Designing a minibinder against a Bacteroides WxcM-like protein

A tryptophan on a loop is the most distinctive residue of this site on the Bacteroides WxcM-like protein, beside a strand and a patch of valines and isoleucines. All complexes here were modeled, so the structures and binding outcomes are predictions rather than measurements.

Target sequence: MIENDVVIGNNVTVKCGVQIWDGIELEDGVMVGANTTFTNDMYPRSKNREWKLLKTKVCKGASIGAGTTILPGLVIGENAMIGAGSVVTKSVPAGEIWVGNPAKFLRKIDEQ

Starting binder: MNVTVEVIVRARSEDEVRRKGKRKARSFFIRLRPTDIDDEVTDIQPLSDPDDDGESTYLVTVELTRNPGRRSHHQ

Here is the predicted structure of the unmutated complex.
């Protein structure tokens, strides 16, 4: 029997239809939009004796738009914003807005 | 840990809304230990009139909070 702790900060909001797997860290002030999918490694964990999960970190103040898919092992930077319906295949730098499938830089957040 | 979860449930009474809301909110988190997490319904918003069975649809806001310093006597 494996007991797993989810690392979640304060003032975090998770909308409908989201599942938070082991290895996902949500820092303070993060918003996760409805039906966002945090994908796991496709290799089943029961066949991996090392129990290594690719860690995903959503940094302080980041917002993930509804219907977004986030590939494993990525860092969503502080105050970054991910547009709805995006497929995030690379880590997103702090303070940037990324959109699309695959998600790409759109612009910086101008108002700090 | 302090996280706010929004869920949609169908229920016939406020007691049922609260119970279903809490259960569904916890289900968002894989392998969450129930004894370490307090849950509290902080808002209930009806989305429909009752149907023929007396059930309505509700948007329920549930706050989940981890209890720091919980002792380890639980198995």
């Amino acid at each position: 029997m494996i007991e797993n702790d989810v690392v979640i900060g304060n003032n975090v909001t998770v909308k409908c239809g989201v599942q938070i797997w082991d290895g996902i860290e949500l820092e303070d002030g993060v918003m996760v939009g409805a039906n966002t999918t945090f994908t796991n490694d496709m290799y089943p964990r029961s066949k991996n004796r090392e129990w290594k999960l690719l860690k995903t970190k959503v940094c302080k103040g980041a917002s993930i738009g509804a219907g977004t898919t986030i590939l494993p092992g990525l860092v969503i930077g502080e105050n970054a914003m991910i547009g709805a319906g995006s497929v995030v295949t690379k880590s997103v730098p702090a303070g940037e807005i990324w959109v699309g499938n695959p998600a790409k830089f759109l612009r910086k957040i101008d108002e700090q | 840990m302090n996280v706010t979860v929004e869920v949609i449930v169908r229920a016939r009474s406020e007691d049922e809304v609260r119970r279903k809301g809490k259960r569904k909110a916890r289900s968002f988190f894989i392998r969450l230990r129930p004894t370490d997490i307090d849950d509290e319904v902080t808002d209930i918003q009806p989305l429909s009139d009752p149907d023929d069975d007396g059930e309505s649809t509700y948007l329920v806001t549930v706050e989940l909070t981890r209890n720091p310093g919980r002792r380890s006597h639980h198995q």

The starting binder's first strand paired with the target backbone from Gly9 to Val14, while binder residues 28 to 30 lay against a surface that included target Ile20 and Trp21. This design served as the first lead.

Mutant 1. N2F, V3D and F28M together gave a large predicted loss. No reliable pose emerged. Binder Asn2 had paired with the target backbone, and Phe28, on the helix, had covered target Val14 through Val18. Binder Val3 had rested on target Ile8 and Val12, where a charged aspartate would plausibly be costly.

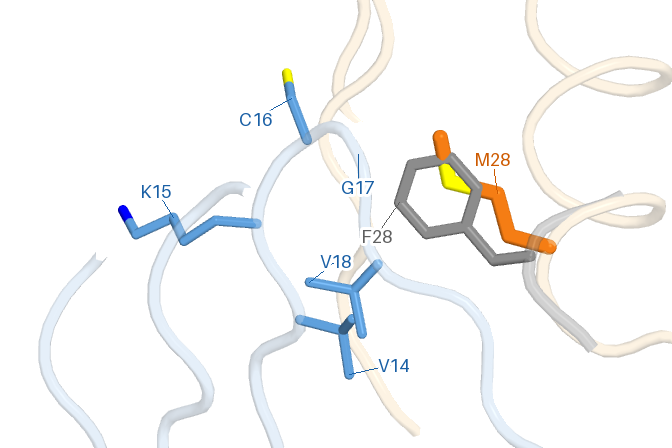
F28M, overlaid on the earlier pose near target Val14 to Val18, with the old side chain gray, the new one orange and target residues blue. Here and below, any dashes link polar atoms that lie close in one sampled model; the text goes by what most predictions agree on, which may be fewer bonds.

Mutant 2. For N2V, I30K and R66A, the predicted effect was negative. The binder could not be placed with confidence. The replacements removed side chains that had touched target Asn10 and Trp21 and formed a salt bridge with target Asp5, respectively, but their separate costs were unknown.

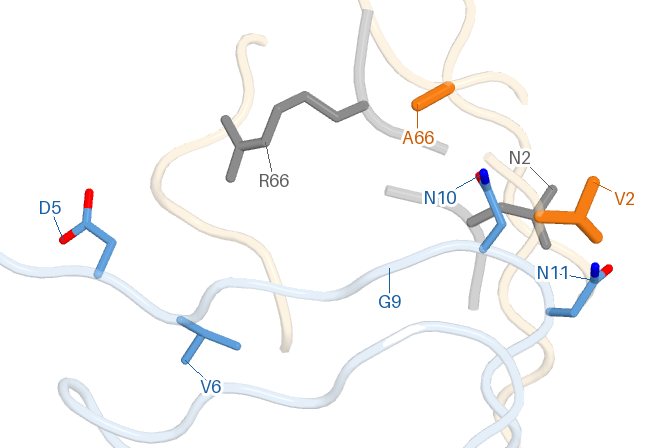
N2V and R66A with target Asp5, Val6 and Gly9 to Asn11.

Mutant 3. M1W with F28K brought a predicted loss. Binder Met1 had leaned on target Ile8, and Phe28 on a largely nonpolar patch. Tryptophan may have been too bulky, or lysine too polar, though the uncertain pose settled neither idea.

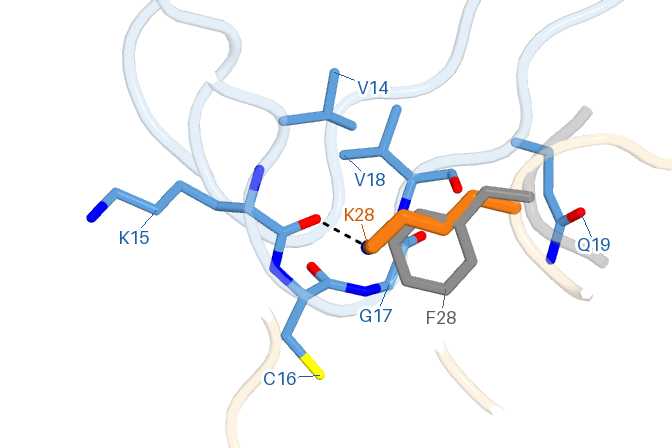
F28K with target Val14 to Gln19.

Mutant 4. Combining M1Y, N2F and F29K had a negative predicted effect. The docking was again unresolved. Besides adding rings at the binder's N-terminus, the mutant put a charge in place of loop residue Phe29, which had nestled against target Ile8 and Ile20, unlikely partners for lysine.

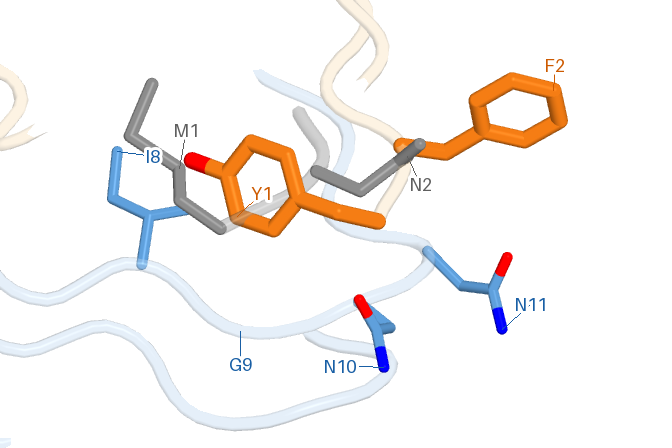
N2F and M1Y with target Ile8 to Asn11.

Mutant 5. F28M, I30P and D52G produced a large predicted gain. Binder Met28 kept contact with target Val14, Cys16 and Val18 but left Lys15. Binder Pro30 still touched target Trp21, although the backbone hydrogen bond to Ile20 disappeared; position 52 had no lasting target contact before or after. Binder Phe29 now reached target Val14, while salt bridges to target Lys15 and Asp5 were lost. Proline may have stiffened the loop in a useful shape, but no replacement was isolated. All three were carried forward in the current lead.

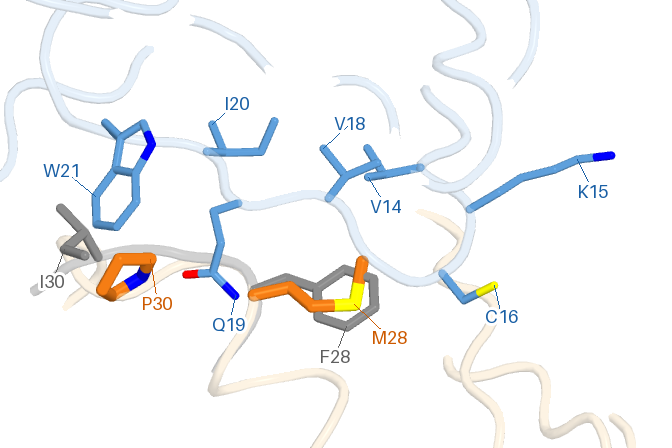
F28M and I30P with target Val14 to Cys16 and Val18 to Trp21.

Mutant 6. With M1I and L32Q came a large predicted loss. In the current lead, binder Met1 had touched target Ile8, and Leu32 had touched target Val6. Branching at the former or polarity at the latter might have spoiled this packing, but no dependable pose showed it.

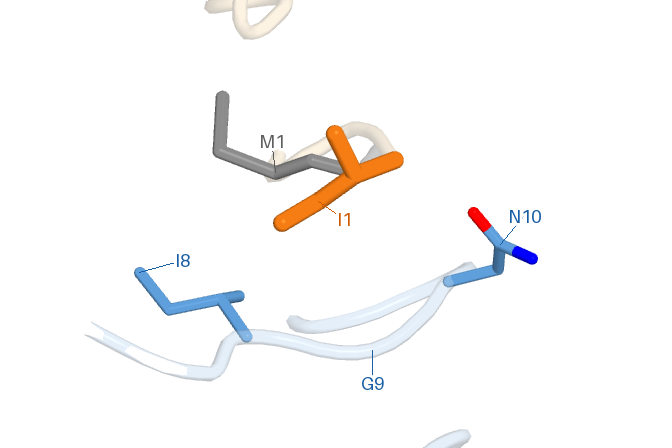
M1I with target Ile8, Gly9 and Asn10.

Mutant 7. The predicted effect of E6D, R31I and L32W was strongly negative. Binder Glu6 had lain along target Lys15, Arg31 had formed a salt bridge with target Asp22, and Leu32 had met target Val6. A shorter acid, a lost charge and a larger ring came together, and without a trustworthy pose none could be blamed alone.

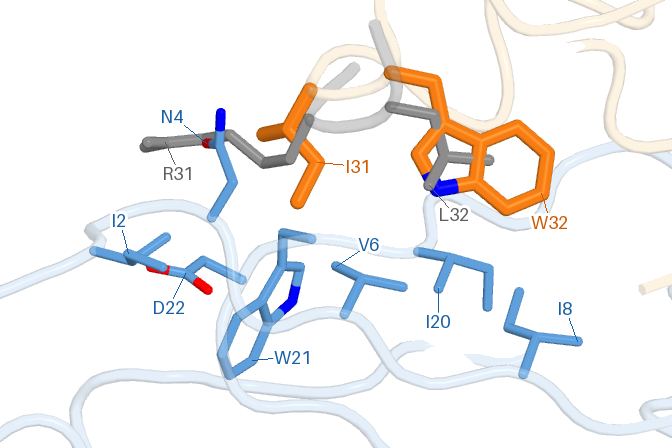
R31I and L32W with target residues including Val6, Trp21 and Asp22.

Mutant 8. N2R and R31A yielded a predicted gain. Binder Arg2 preserved the backbone pairing and traded packing on target Asn10 for a hydrogen bond to Asn11, a plausible use of its long polar side chain. Binder Ala31 still touched target Asp22 but gave up the salt bridge and the contact with Val6, while binder Met28 left target Cys16. The credit could not be divided, and both replacements joined the current lead.

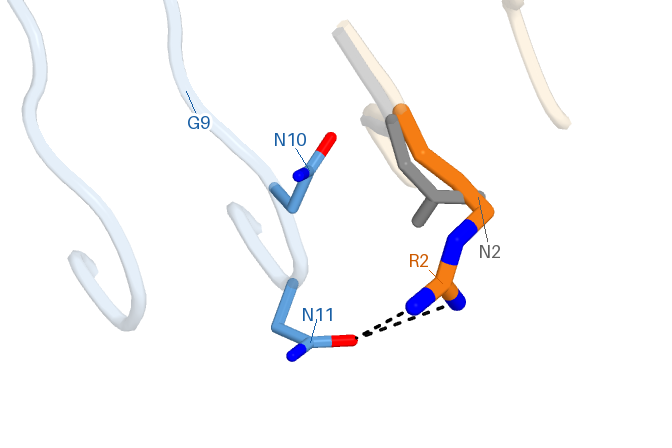
N2R with target Gly9, Asn10 and Asn11.

Mutant 9. V5P plus M28Q led to a large predicted loss. Binder Gln28 added hydrogen bonds to the backbone of target Lys15 and Val18. Binder position 5 only grazed target Val14 before and after, but binder Val3 lost its hold on that residue. Proline, which lacks a backbone NH, may have distorted the pairing strand.

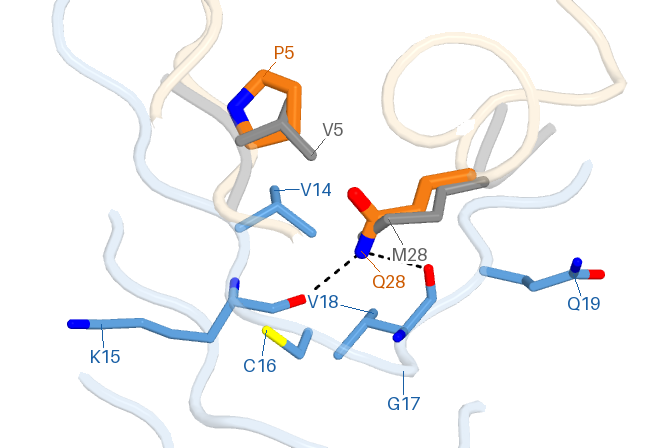
M28Q and V5P with target Val14 to Gln19.

Mutant 10. V3A and F29M were negative in their predicted effect. Binder Val3 had packed against target Val12 and Val14, whereas alanine merely brushed Ile8 and Val12. Binder Met29 retained the phenylalanine's partners, so the unfilled space at position 3 seemed the likelier cause. A regained salt bridge between binder Glu6 and target Lys15 did not compensate.

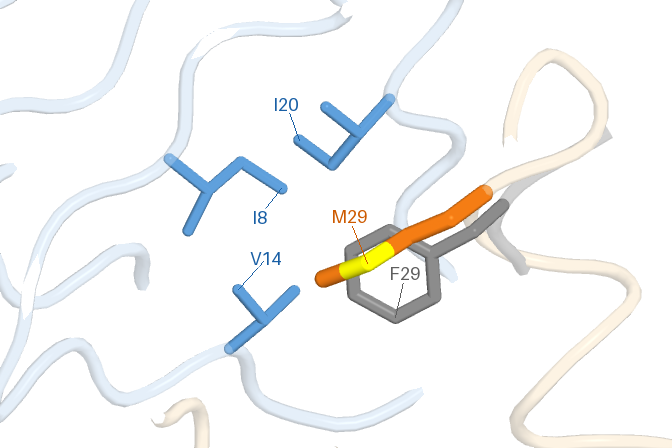
F29M with target Ile8, Val14 and Ile20.

Mutant 11. A large predicted loss followed A31R and P46R. Binder Arg31 restored the salt bridge to target Asp22 and also reached Trp21, while position 46 stayed out of steady contact. The contacts did not explain the result; removing proline may have affected the binder's own fold.

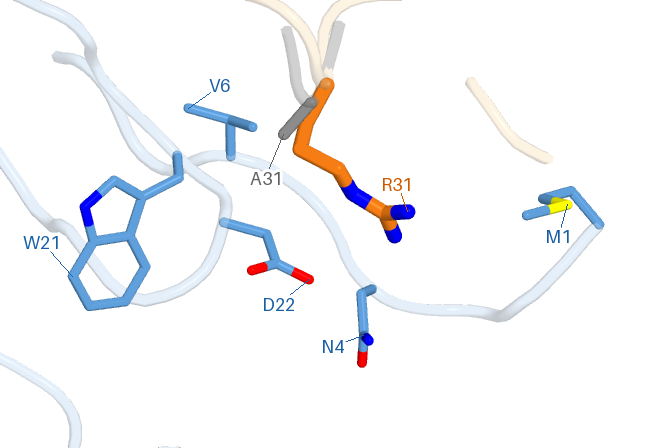
A31R with target residues including Trp21 and Asp22.

Mutant 12. E6Q, I8L and R33K resulted in a predicted loss. Binder Gln6 kept the backbone bonds and the contact with target Lys15, though without a complementary charge. Binder Leu8 scarcely reached target Cys16, which isoleucine had packed against, suggesting that shape mattered there. Binder position 33 had no persistent contact either way.

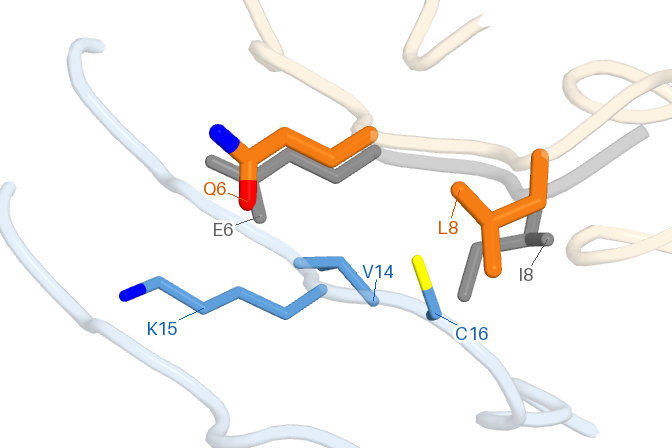
E6Q and I8L with target Val14, Lys15 and Cys16.

Mutant 13. For S27A, M28R and Q45E, the prediction was a loss. Binder Ala27 kept the backbone hydrogen bond to target Gln19, and position 45 remained off the interface. Binder Arg28 stayed bonded to the backbone of target Ile20 but no longer covered Val18, perhaps a poor neighbor for a charge. Binder Glu6 gained a salt bridge to target Lys15 but lost its backbone bond to Cys16.

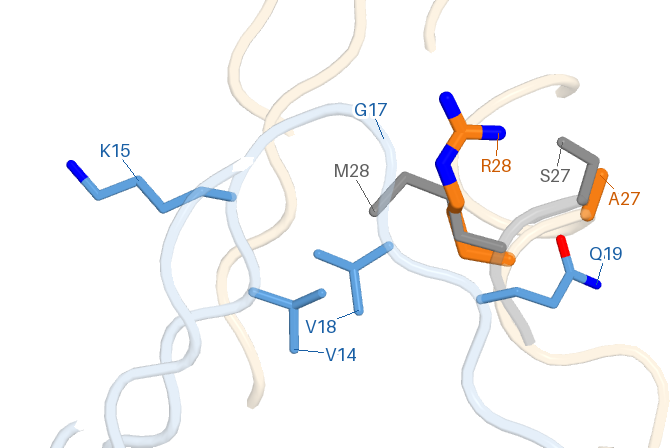
M28R and S27A with target Val14, Lys15 and Gly17 to Gln19.

Mutant 14. V7S with F29D had a strongly negative predicted effect. No convincing complex formed. Binder Val7 had only skimmed target Cys16, but Phe29 had sat among target Ile8, Val14 and Ile20, where burying an aspartate would probably be expensive.

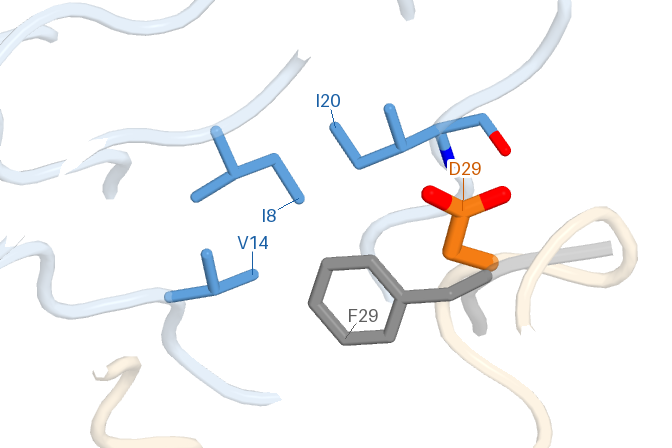
F29D with target Ile8, Val14 and Ile20.

Mutant 15. E6Q, I8L and F29L gave a large predicted loss. The first two behaved as in mutant 12. Binder Leu29 kept only target Ile20, losing Ile8 and Val14, and binder Val3 also slipped off Val14. The steeper decline, with F29L in place of R33K, suggested that leucine could not span this patch.

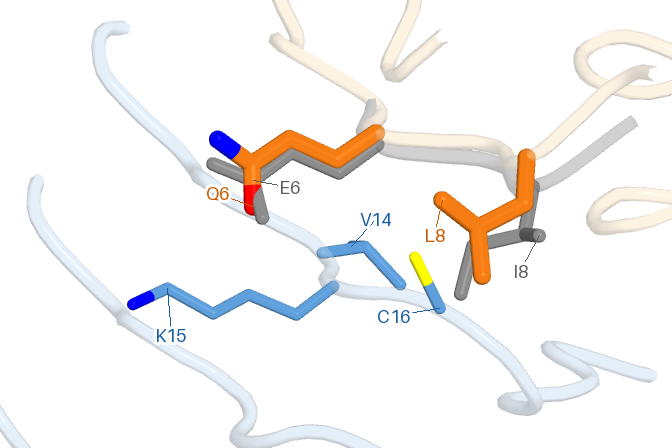
E6Q and I8L beside target Val14 to Cys16.

Mutant 16. The combination V3T, V7A and R66V was predicted to be strongly negative. Its pose was unreliable. Binder Val7 and Arg66 had made only glancing contacts, but threonine introduced a hydroxyl where Val3 had met target Val12 and Val14. That polarity, or weaker strands within the binder, might have been responsible.

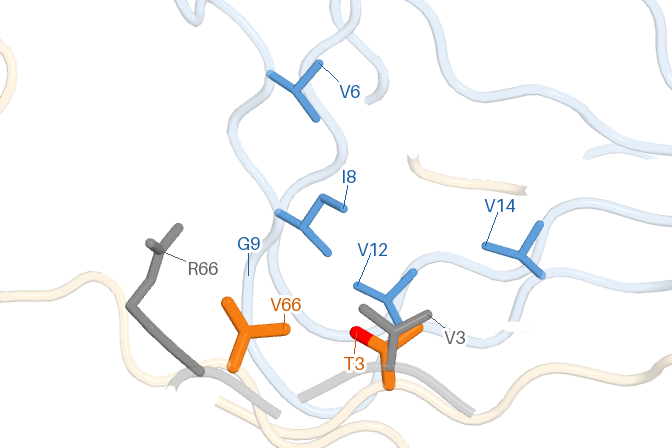
V3T and R66V with target Val6, Ile8, Gly9, Val12 and Val14.

Mutant 17. M1Y and S27H caused a large predicted loss. Binder His27 kept the backbone bond to target Gln19. Binder Tyr1 still touched target Ile8 but lost the backbone bond to Asn10, and binder Val3 left target Val14, hinting that the ring had displaced the strand's end.

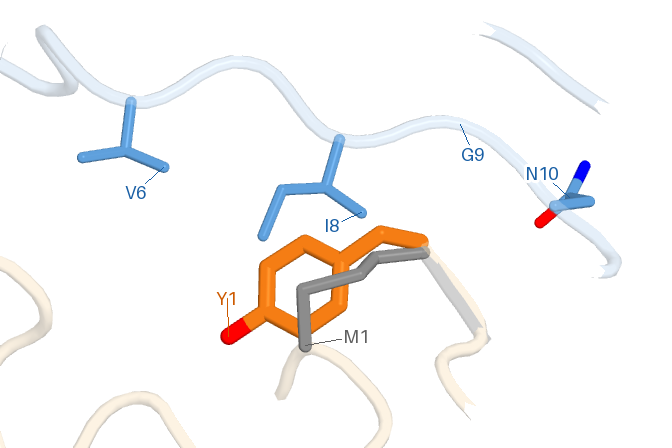
M1Y with target Val6 and Ile8 to Asn10.

The best design overall was mutant 8, carrying N2R, F28M, I30P, R31A and D52G. It showed a large predicted gain over the start and a confidently modeled interface.

Final binder: MRVTVEVIVRARSEDEVRRKGKRKARSMFPALRPTDIDDEVTDIQPLSDPDGDGESTYLVTVELTRNPGRRSHHQ

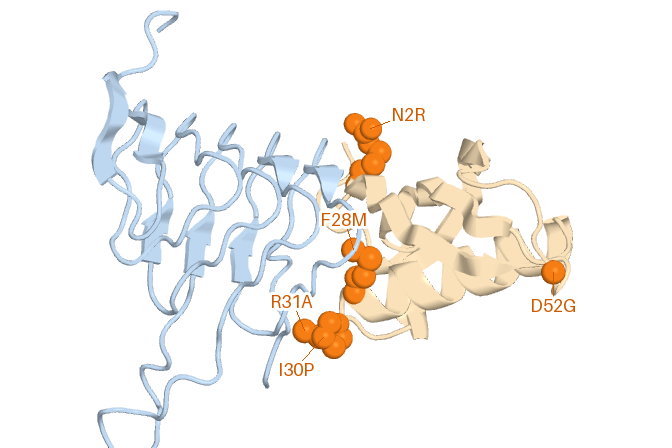
The final complex, with the target pale blue, the binder pale orange and side chains that differ from the start as orange spheres.

The predictions favored a binder with an unbroken strand, pairing through positions 2, 4 and 6 with the target backbone from Gly9 to Cys16. Beside it, they favored well-fitted nonpolar side chains: binder Met1 on target Ile8, Val3 on target Val12 and Val14, Ile8 on target Cys16, Met28 on target Val18, and Phe29 across target Ile8, Val14 and Ile20. Polar groups suited the margins, with binder Arg2 at target Asn11 and Glu6 beside target Lys15. Proline and alanine at binder positions 30 and 31 accompanied predicted gains.

Because replacements always came in groups, the warnings remained inferences. The predictions argued against charge at binder positions 3, 28 and 29, a smaller side chain at 3, leucine at 8 or 29, rings at 1, and proline within the pairing strand. Added salt bridges did not rescue any mutant, and preserving backbone pairing and nonpolar packing appeared to matter more.